Fitting a minibinder around a proline on a MIP18 family-like protein

A proline sits near the start of a helix on this target, offering a small nonpolar ring for a binder to close around. The target is a bacterial MIP18 family-like domain-containing protein, and the binder is a helical miniprotein of 90 residues. All structures and binding effects here are computed, not measured in a laboratory.

Target sequence: MSEAAGMPTEDQLRAAIRPIQDPEIHLGILDLGLIYGVQSEPNGTVRVRMTLTSPACPVGPLLQAQVHSALLKLPGVKEAKVELVWDPPWDPRTMATDDIKMELGLL

Starting binder: SRRSDYDNFLDIMRSEFAYARRFDSREELRAWASRSLRSFYQYLQILRELGLDEDDLERLFDLVERAFEAFLNSDDPDDLFDFLDRRFDD

That proline is the target's Pro61. The binder's first two helices lie against it, the loop before it and the helix beyond. Each trial makes one or more replacements in the template, the best design so far, which changes only when a variant is predicted to beat it.

The first trial is Ala67→Val, in the binder's third helix, where alanine has no steady contact with the target. The replacement is predicted to leave binding unchanged. Valine does not reach the target either, and alanine stays.

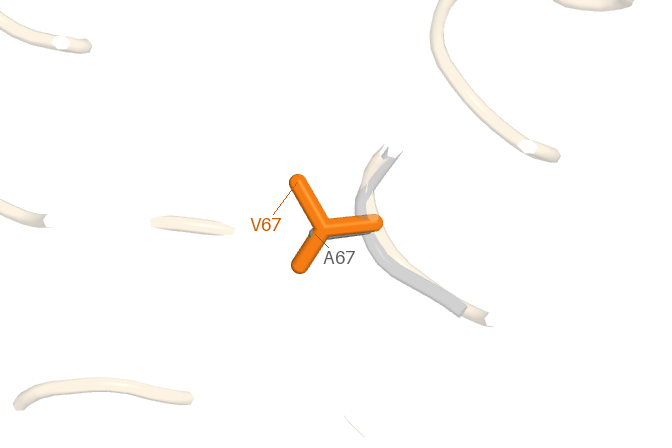
Ala67→Val, with the old side chain gray, the new one orange and no target residue near enough to draw in blue. Only one of the repeated predictions is pictured each time, with dashes for its possible hydrogen bonds; only those that persist from model to model count as bonds in the text.

Ser1→Ala changes the binder's first residue, which also lacks a steady partner. The variant's modelled binding parallels the template's. Alanine only grazes the target's Lys78, apparently too lightly to matter, and is not kept.

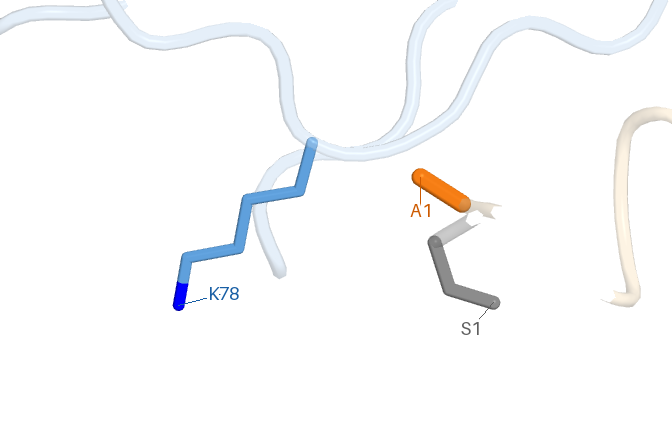
Ser1→Ala beside the target's Lys78.

Ile12→Val trims a first-helix side chain that rests on the target's Pro61 and Gln64. This leaves the design a stronger predicted binder, and it becomes the template. Valine touches the same residues with one carbon fewer, so it may simply fit a tight space more comfortably.

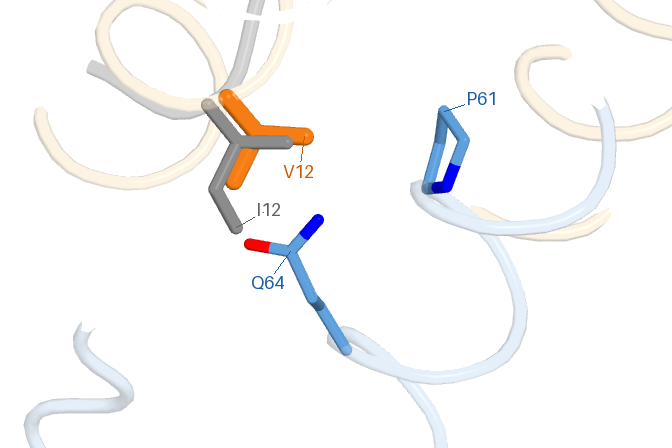
Ile12→Val with the target's Pro61 and Gln64.

Tyr43→Met replaces a second-helix ring lying against the target's Pro61 and Ala65. Set against the template, the variant's computed binding is far inferior. The model cannot place the binder with confidence, which suggests that this template depends on the ring's broad, rigid surface.

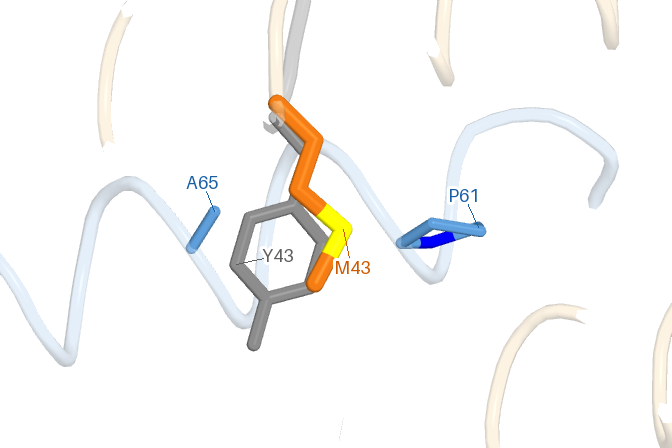
Tyr43→Met with the target's Pro61 and Ala65.

The next trial pairs Tyr19→Phe with Ile46→Leu. The tyrosine touches the target's Pro55 and Trp86 and hydrogen-bonds to the latter, while the isoleucine meets the target's Ala65 and Gln66. Together, the replacements weaken the predicted interaction. No reliable bound arrangement emerges, and the cause could be the missing hydroxyl, the altered branching or both.

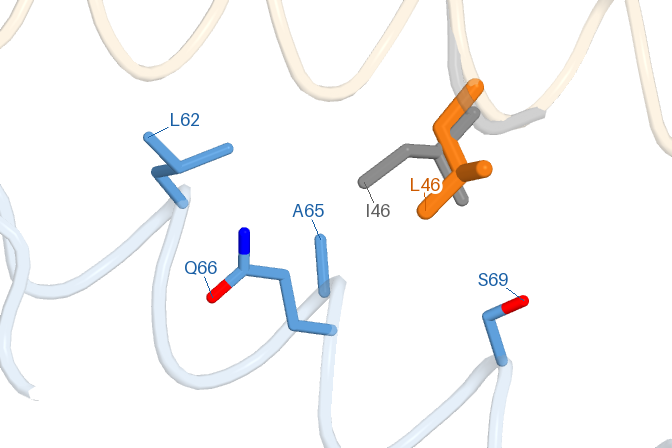
Ile46→Leu with the target's Leu62, Ala65, Gln66 and Ser69.

Asp5→Pro removes a first-helix hydrogen bond to the target's His68. Predicted engagement of the target wanes, and the binder's position becomes uncertain. Proline cannot supply that side-chain bond and also constrains the backbone, either of which could explain the loss.

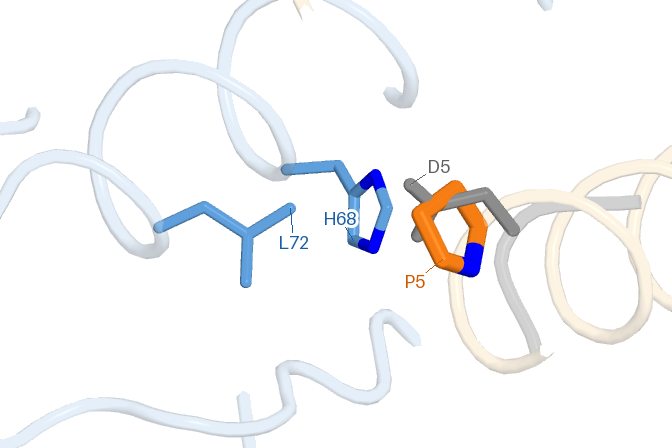
Asp5→Pro with the target's His68 and Leu72.

Ser36→Ala alters a second-helix residue that sits against the target's Pro58. The replacement is predicted to strengthen binding and joins the template. Alanine keeps the contact, and probably benefits from favoring a helix and from putting no polar hydroxyl beside a nonpolar ring.

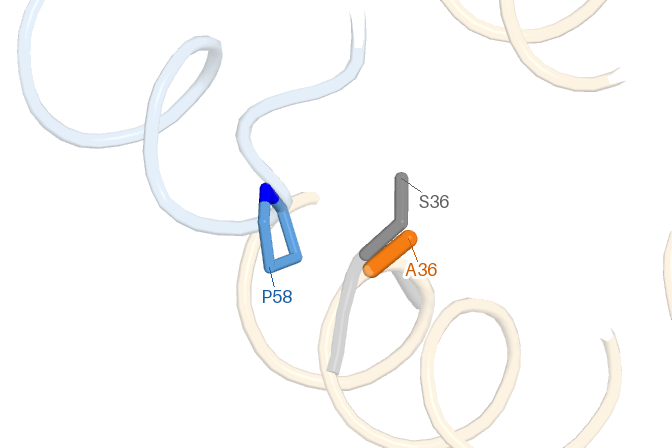
Ser36→Ala beside the target's Pro58.

Tyr19→Ile exchanges a ring that now lies on the target's Pro55 and Ala56. In modelled binding, the variant underperforms the template. Isoleucine reaches both residues and the target's Trp86 too, so the contacts alone do not explain the drop. Tyrosine's flat shape or its hydroxyl may matter.

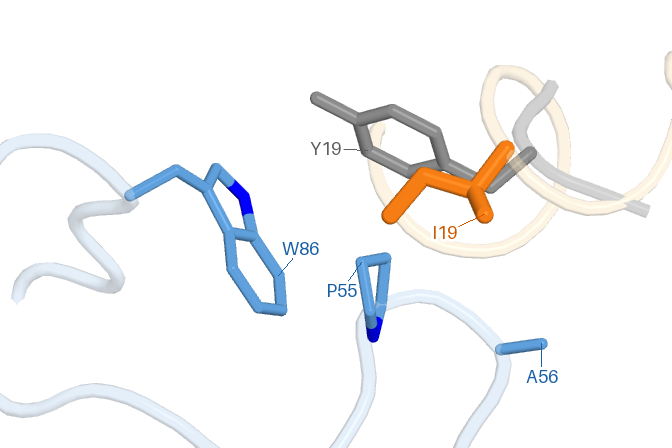
Tyr19→Ile with the target's Pro55, Ala56 and Trp86.

Arg22→Leu changes a first-helix residue with no lasting hold on the target. The result is an equally good binder by prediction. Leucine finds no partner either, and the template keeps arginine.

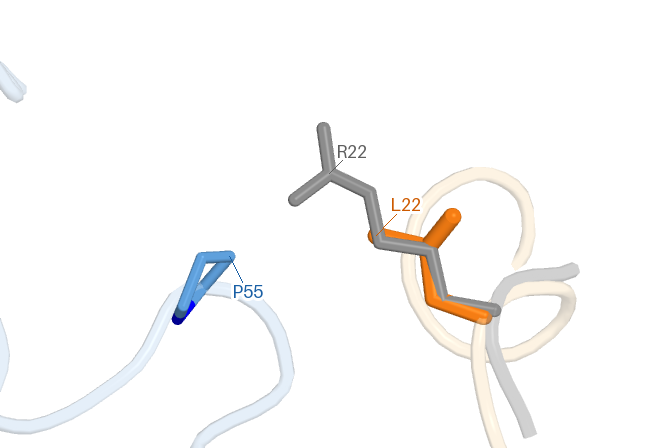
Arg22→Leu near the target's Pro55.

Arg22→Leu then comes with Ile46→Lys, at the position touching the target's Ala65 and Gln66. Compared with the template, computed binding is far inferior, and the binder has no dependable placement. Since Arg22→Leu alone makes little difference, lysine is the likely cause, perhaps because it puts a charge where a compact nonpolar group fits.

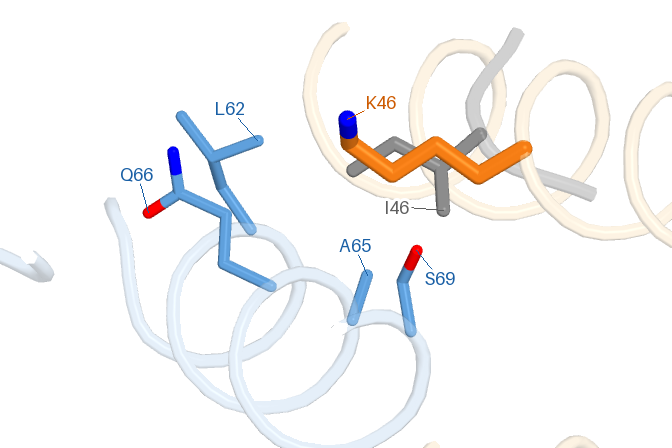
Ile46→Lys with the target's Leu62, Ala65, Gln66 and Ser69.

Glu16→Ala shortens a first-helix side chain that leans on the target's Pro61. This weakens the predicted interaction. Alanine falls short of the target, and although the binder gains contacts at the target's Glu79 and His68, it loses others at Leu62 and Gln66. Glutamate may help seat this template.

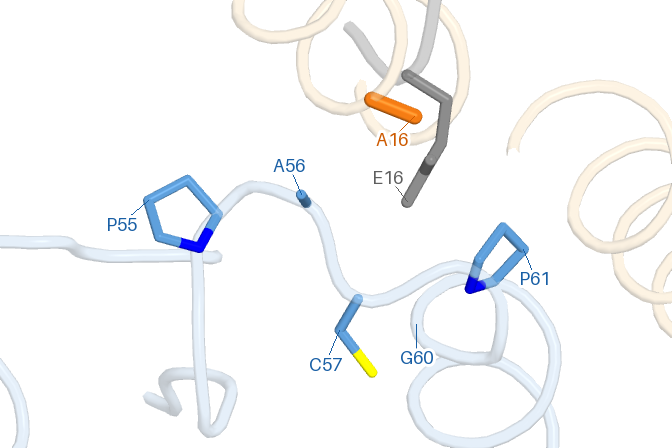
Glu16→Ala with the target's Pro55, Ala56, Cys57, Gly60 and Pro61.

Val12→Ile restores the original residue where valine touches the target's Pro61 and Gln64. Modelled engagement declines, so valine stays. The partners are again the same, which supports the idea that the extra carbon crowds this spot.

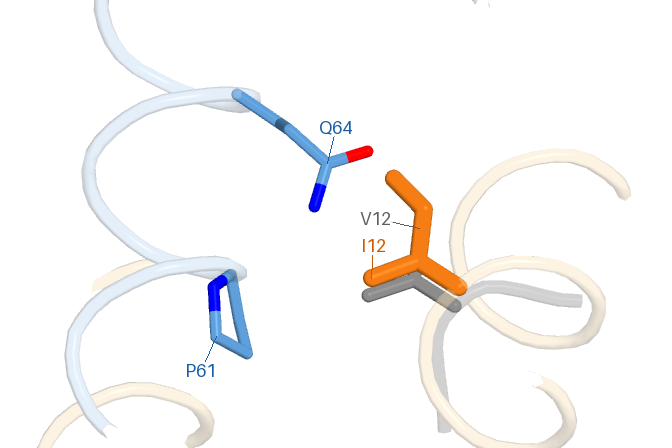
Val12→Ile with the target's Pro61 and Gln64.

Trp32→Phe shrinks a second-helix ring that covers the target's Pro58 and hydrogen-bonds to the backbone of its Ala56. Binding is predicted to weaken sharply, with no trustworthy model of the complex. Phenylalanine lacks both tryptophan's breadth and its ring NH, and the NH is probably an important anchor.

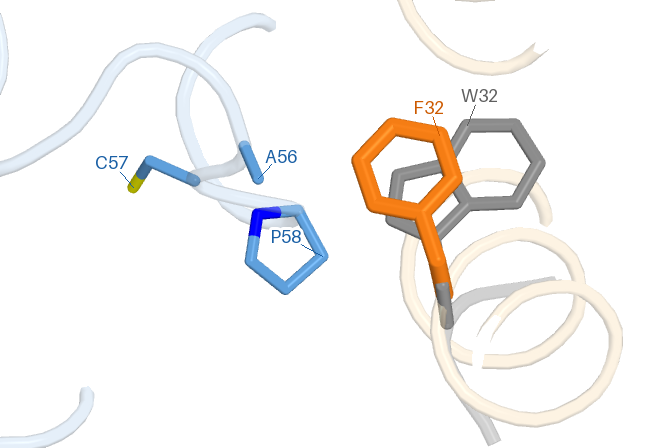
Trp32→Phe with the target's Ala56, Cys57 and Pro58.

Arg35→Leu replaces a second-helix residue that forms a salt bridge with the target's Glu24 and lies along its Pro58. The variant's predicted binding trails the template's. Leucine keeps the proline contact but offers nothing polar to the surroundings.

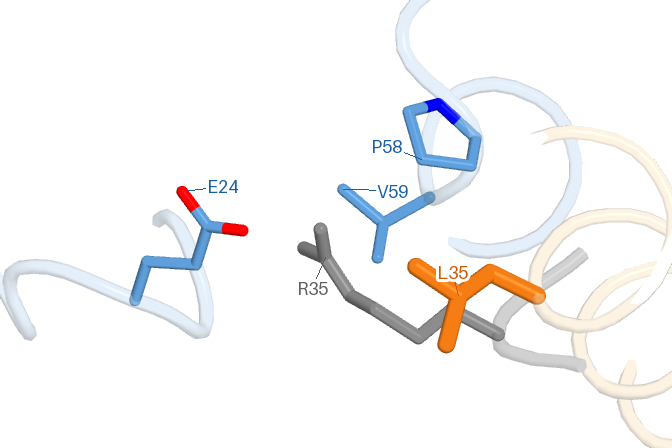
Arg35→Leu with the target's Glu24, Pro58 and Val59.

Arg35→Glu reverses the charge of that same salt-bridging residue. The design comes out an equally good binder in the model, and arginine stays. Glutamate still touches the target's Pro58, despite bringing a like charge near its Glu24. Losing the salt bridge therefore cannot by itself explain the leucine result, and the position may just prefer a flexible, polar side chain.

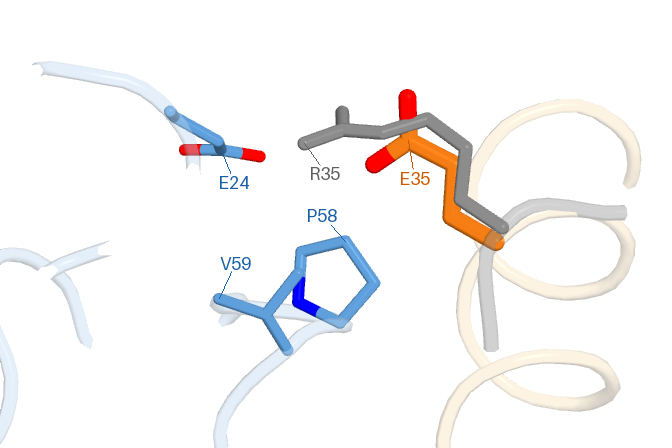
Arg35→Glu with the target's Glu24, Pro58 and Val59.

Asn8→Phe and Ala36→Val are tried together. The asparagine, in the first helix, makes no steady target contact, and the alanine touches the target's Pro58. Against the template, computed binding is superior, and both are carried forward. Phenylalanine reaches the target's His68 and Val82, while valine stays on Pro58, although the binder's Trp32 slips off that proline. The added nonpolar surface is a plausible reason, but neither replacement can be credited alone.

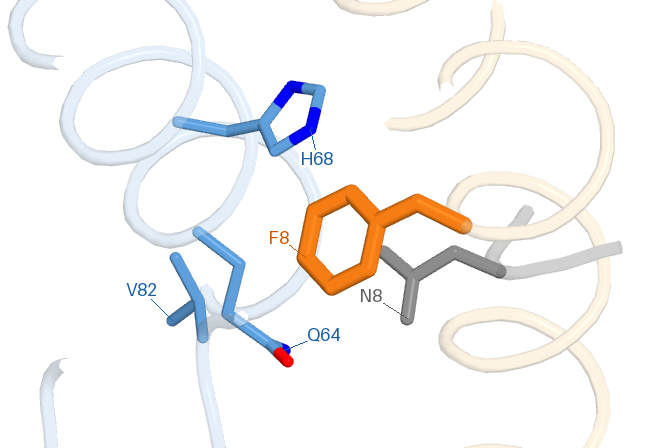
Asn8→Phe with the target's Gln64, His68 and Val82.

Phe40→Tyr adds a hydroxyl to a second-helix ring pressed against the target's Pro61. This greatly weakens the predicted interaction. Tyrosine still touches the proline, so the likely trouble is a hydroxyl forced into a close, nonpolar space with no partner.

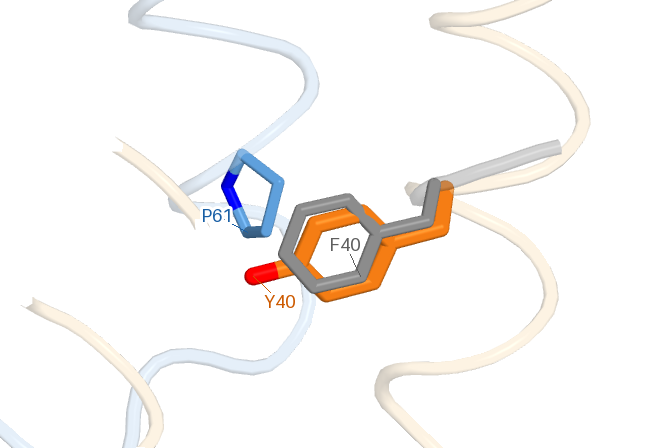
Phe40→Tyr beside the target's Pro61.

Tyr43→Met is tried on the current template, where tyrosine still meets the target's Pro61 and Ala65. Predicted engagement intensifies, and methionine is adopted. It keeps both contacts, while the binder's Phe8 now reaches Ala65 as well, and its Ser4 and Ser39 gain hydrogen bonds to the target's Glu79 and Leu62 backbone. The same replacement fared badly before positions 8 and 36 changed. Perhaps Phe8 now supplies the bulk, and a flexible methionine gives it room to settle.

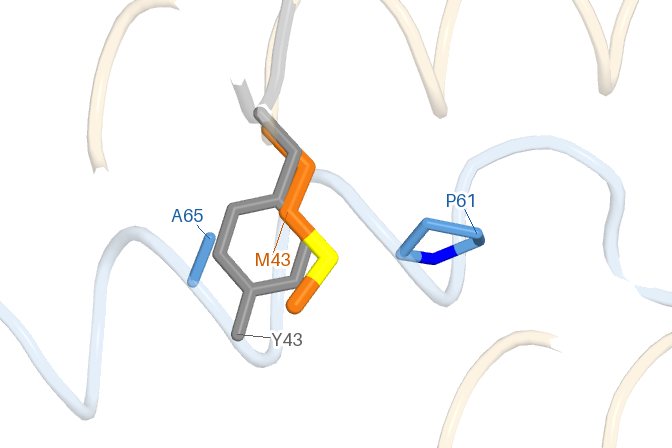
Tyr43→Met with the target's Pro61 and Ala65.

Glu16→Ala also returns, with glutamate still leaning on the target's Pro61. This time binding is predicted to stay about the same, and glutamate is retained. Alanine again loses the contact, and the binder's Ser39 loses its hydrogen bond to the target's Leu62. The improved interface may be better able to absorb these losses.

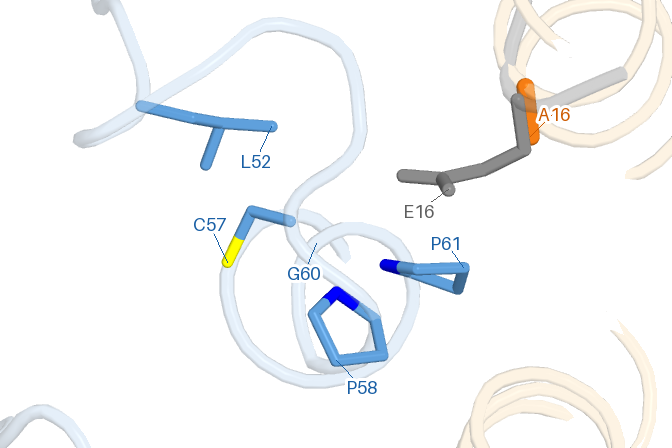
Glu16→Ala with the target's Leu52, Cys57, Pro58, Gly60 and Pro61.

The best design overall carries Asn8→Phe, Ile12→Val, Ser36→Val and Tyr43→Met. It is predicted to bind far better than the starting design, with a confidently modelled interface.

Final binder: SRRSDYDFFLDVMRSEFAYARRFDSREELRAWASRVLRSFYQMLQILRELGLDEDDLERLFDLVERAFEAFLNSDDPDDLFDFLDRRFDD

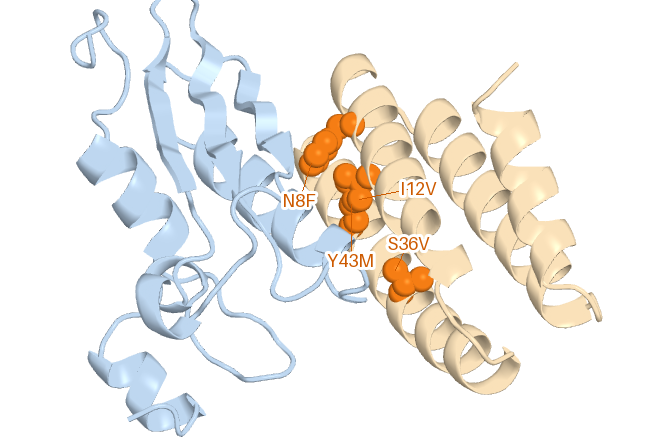
The final complex, with the target pale blue, the binder pale orange and the side chains that differ from the start as orange spheres.

The predictions favor a snug, mostly nonpolar collar around the target's Pro61: valine over isoleucine at binder position 12, phenylalanine over tyrosine at 40, and methionine at 43, though only in the template with Phe8 and Val36. Phe8 extends this surface toward the target's His68 and Val82. Along the target's loop from Pro55 to Pro58, they favor tyrosine at binder position 19, tryptophan with its backbone hydrogen bond at 32, and a small nonpolar residue at 36.

At the edges, the models prefer the binder to keep Ile46 against the target's Ala65 and Gln66, Asp5 bonded to the target's His68, and a polar side chain of either charge at 35. The choices to avoid are lysine at binder position 46, proline at 5, leucine at 35, isoleucine at 19 and a smaller ring at 32. Replacements at binder positions 1, 22 and 67 bring no predicted gain, while those beside Pro61 are worth retesting whenever their neighbors change.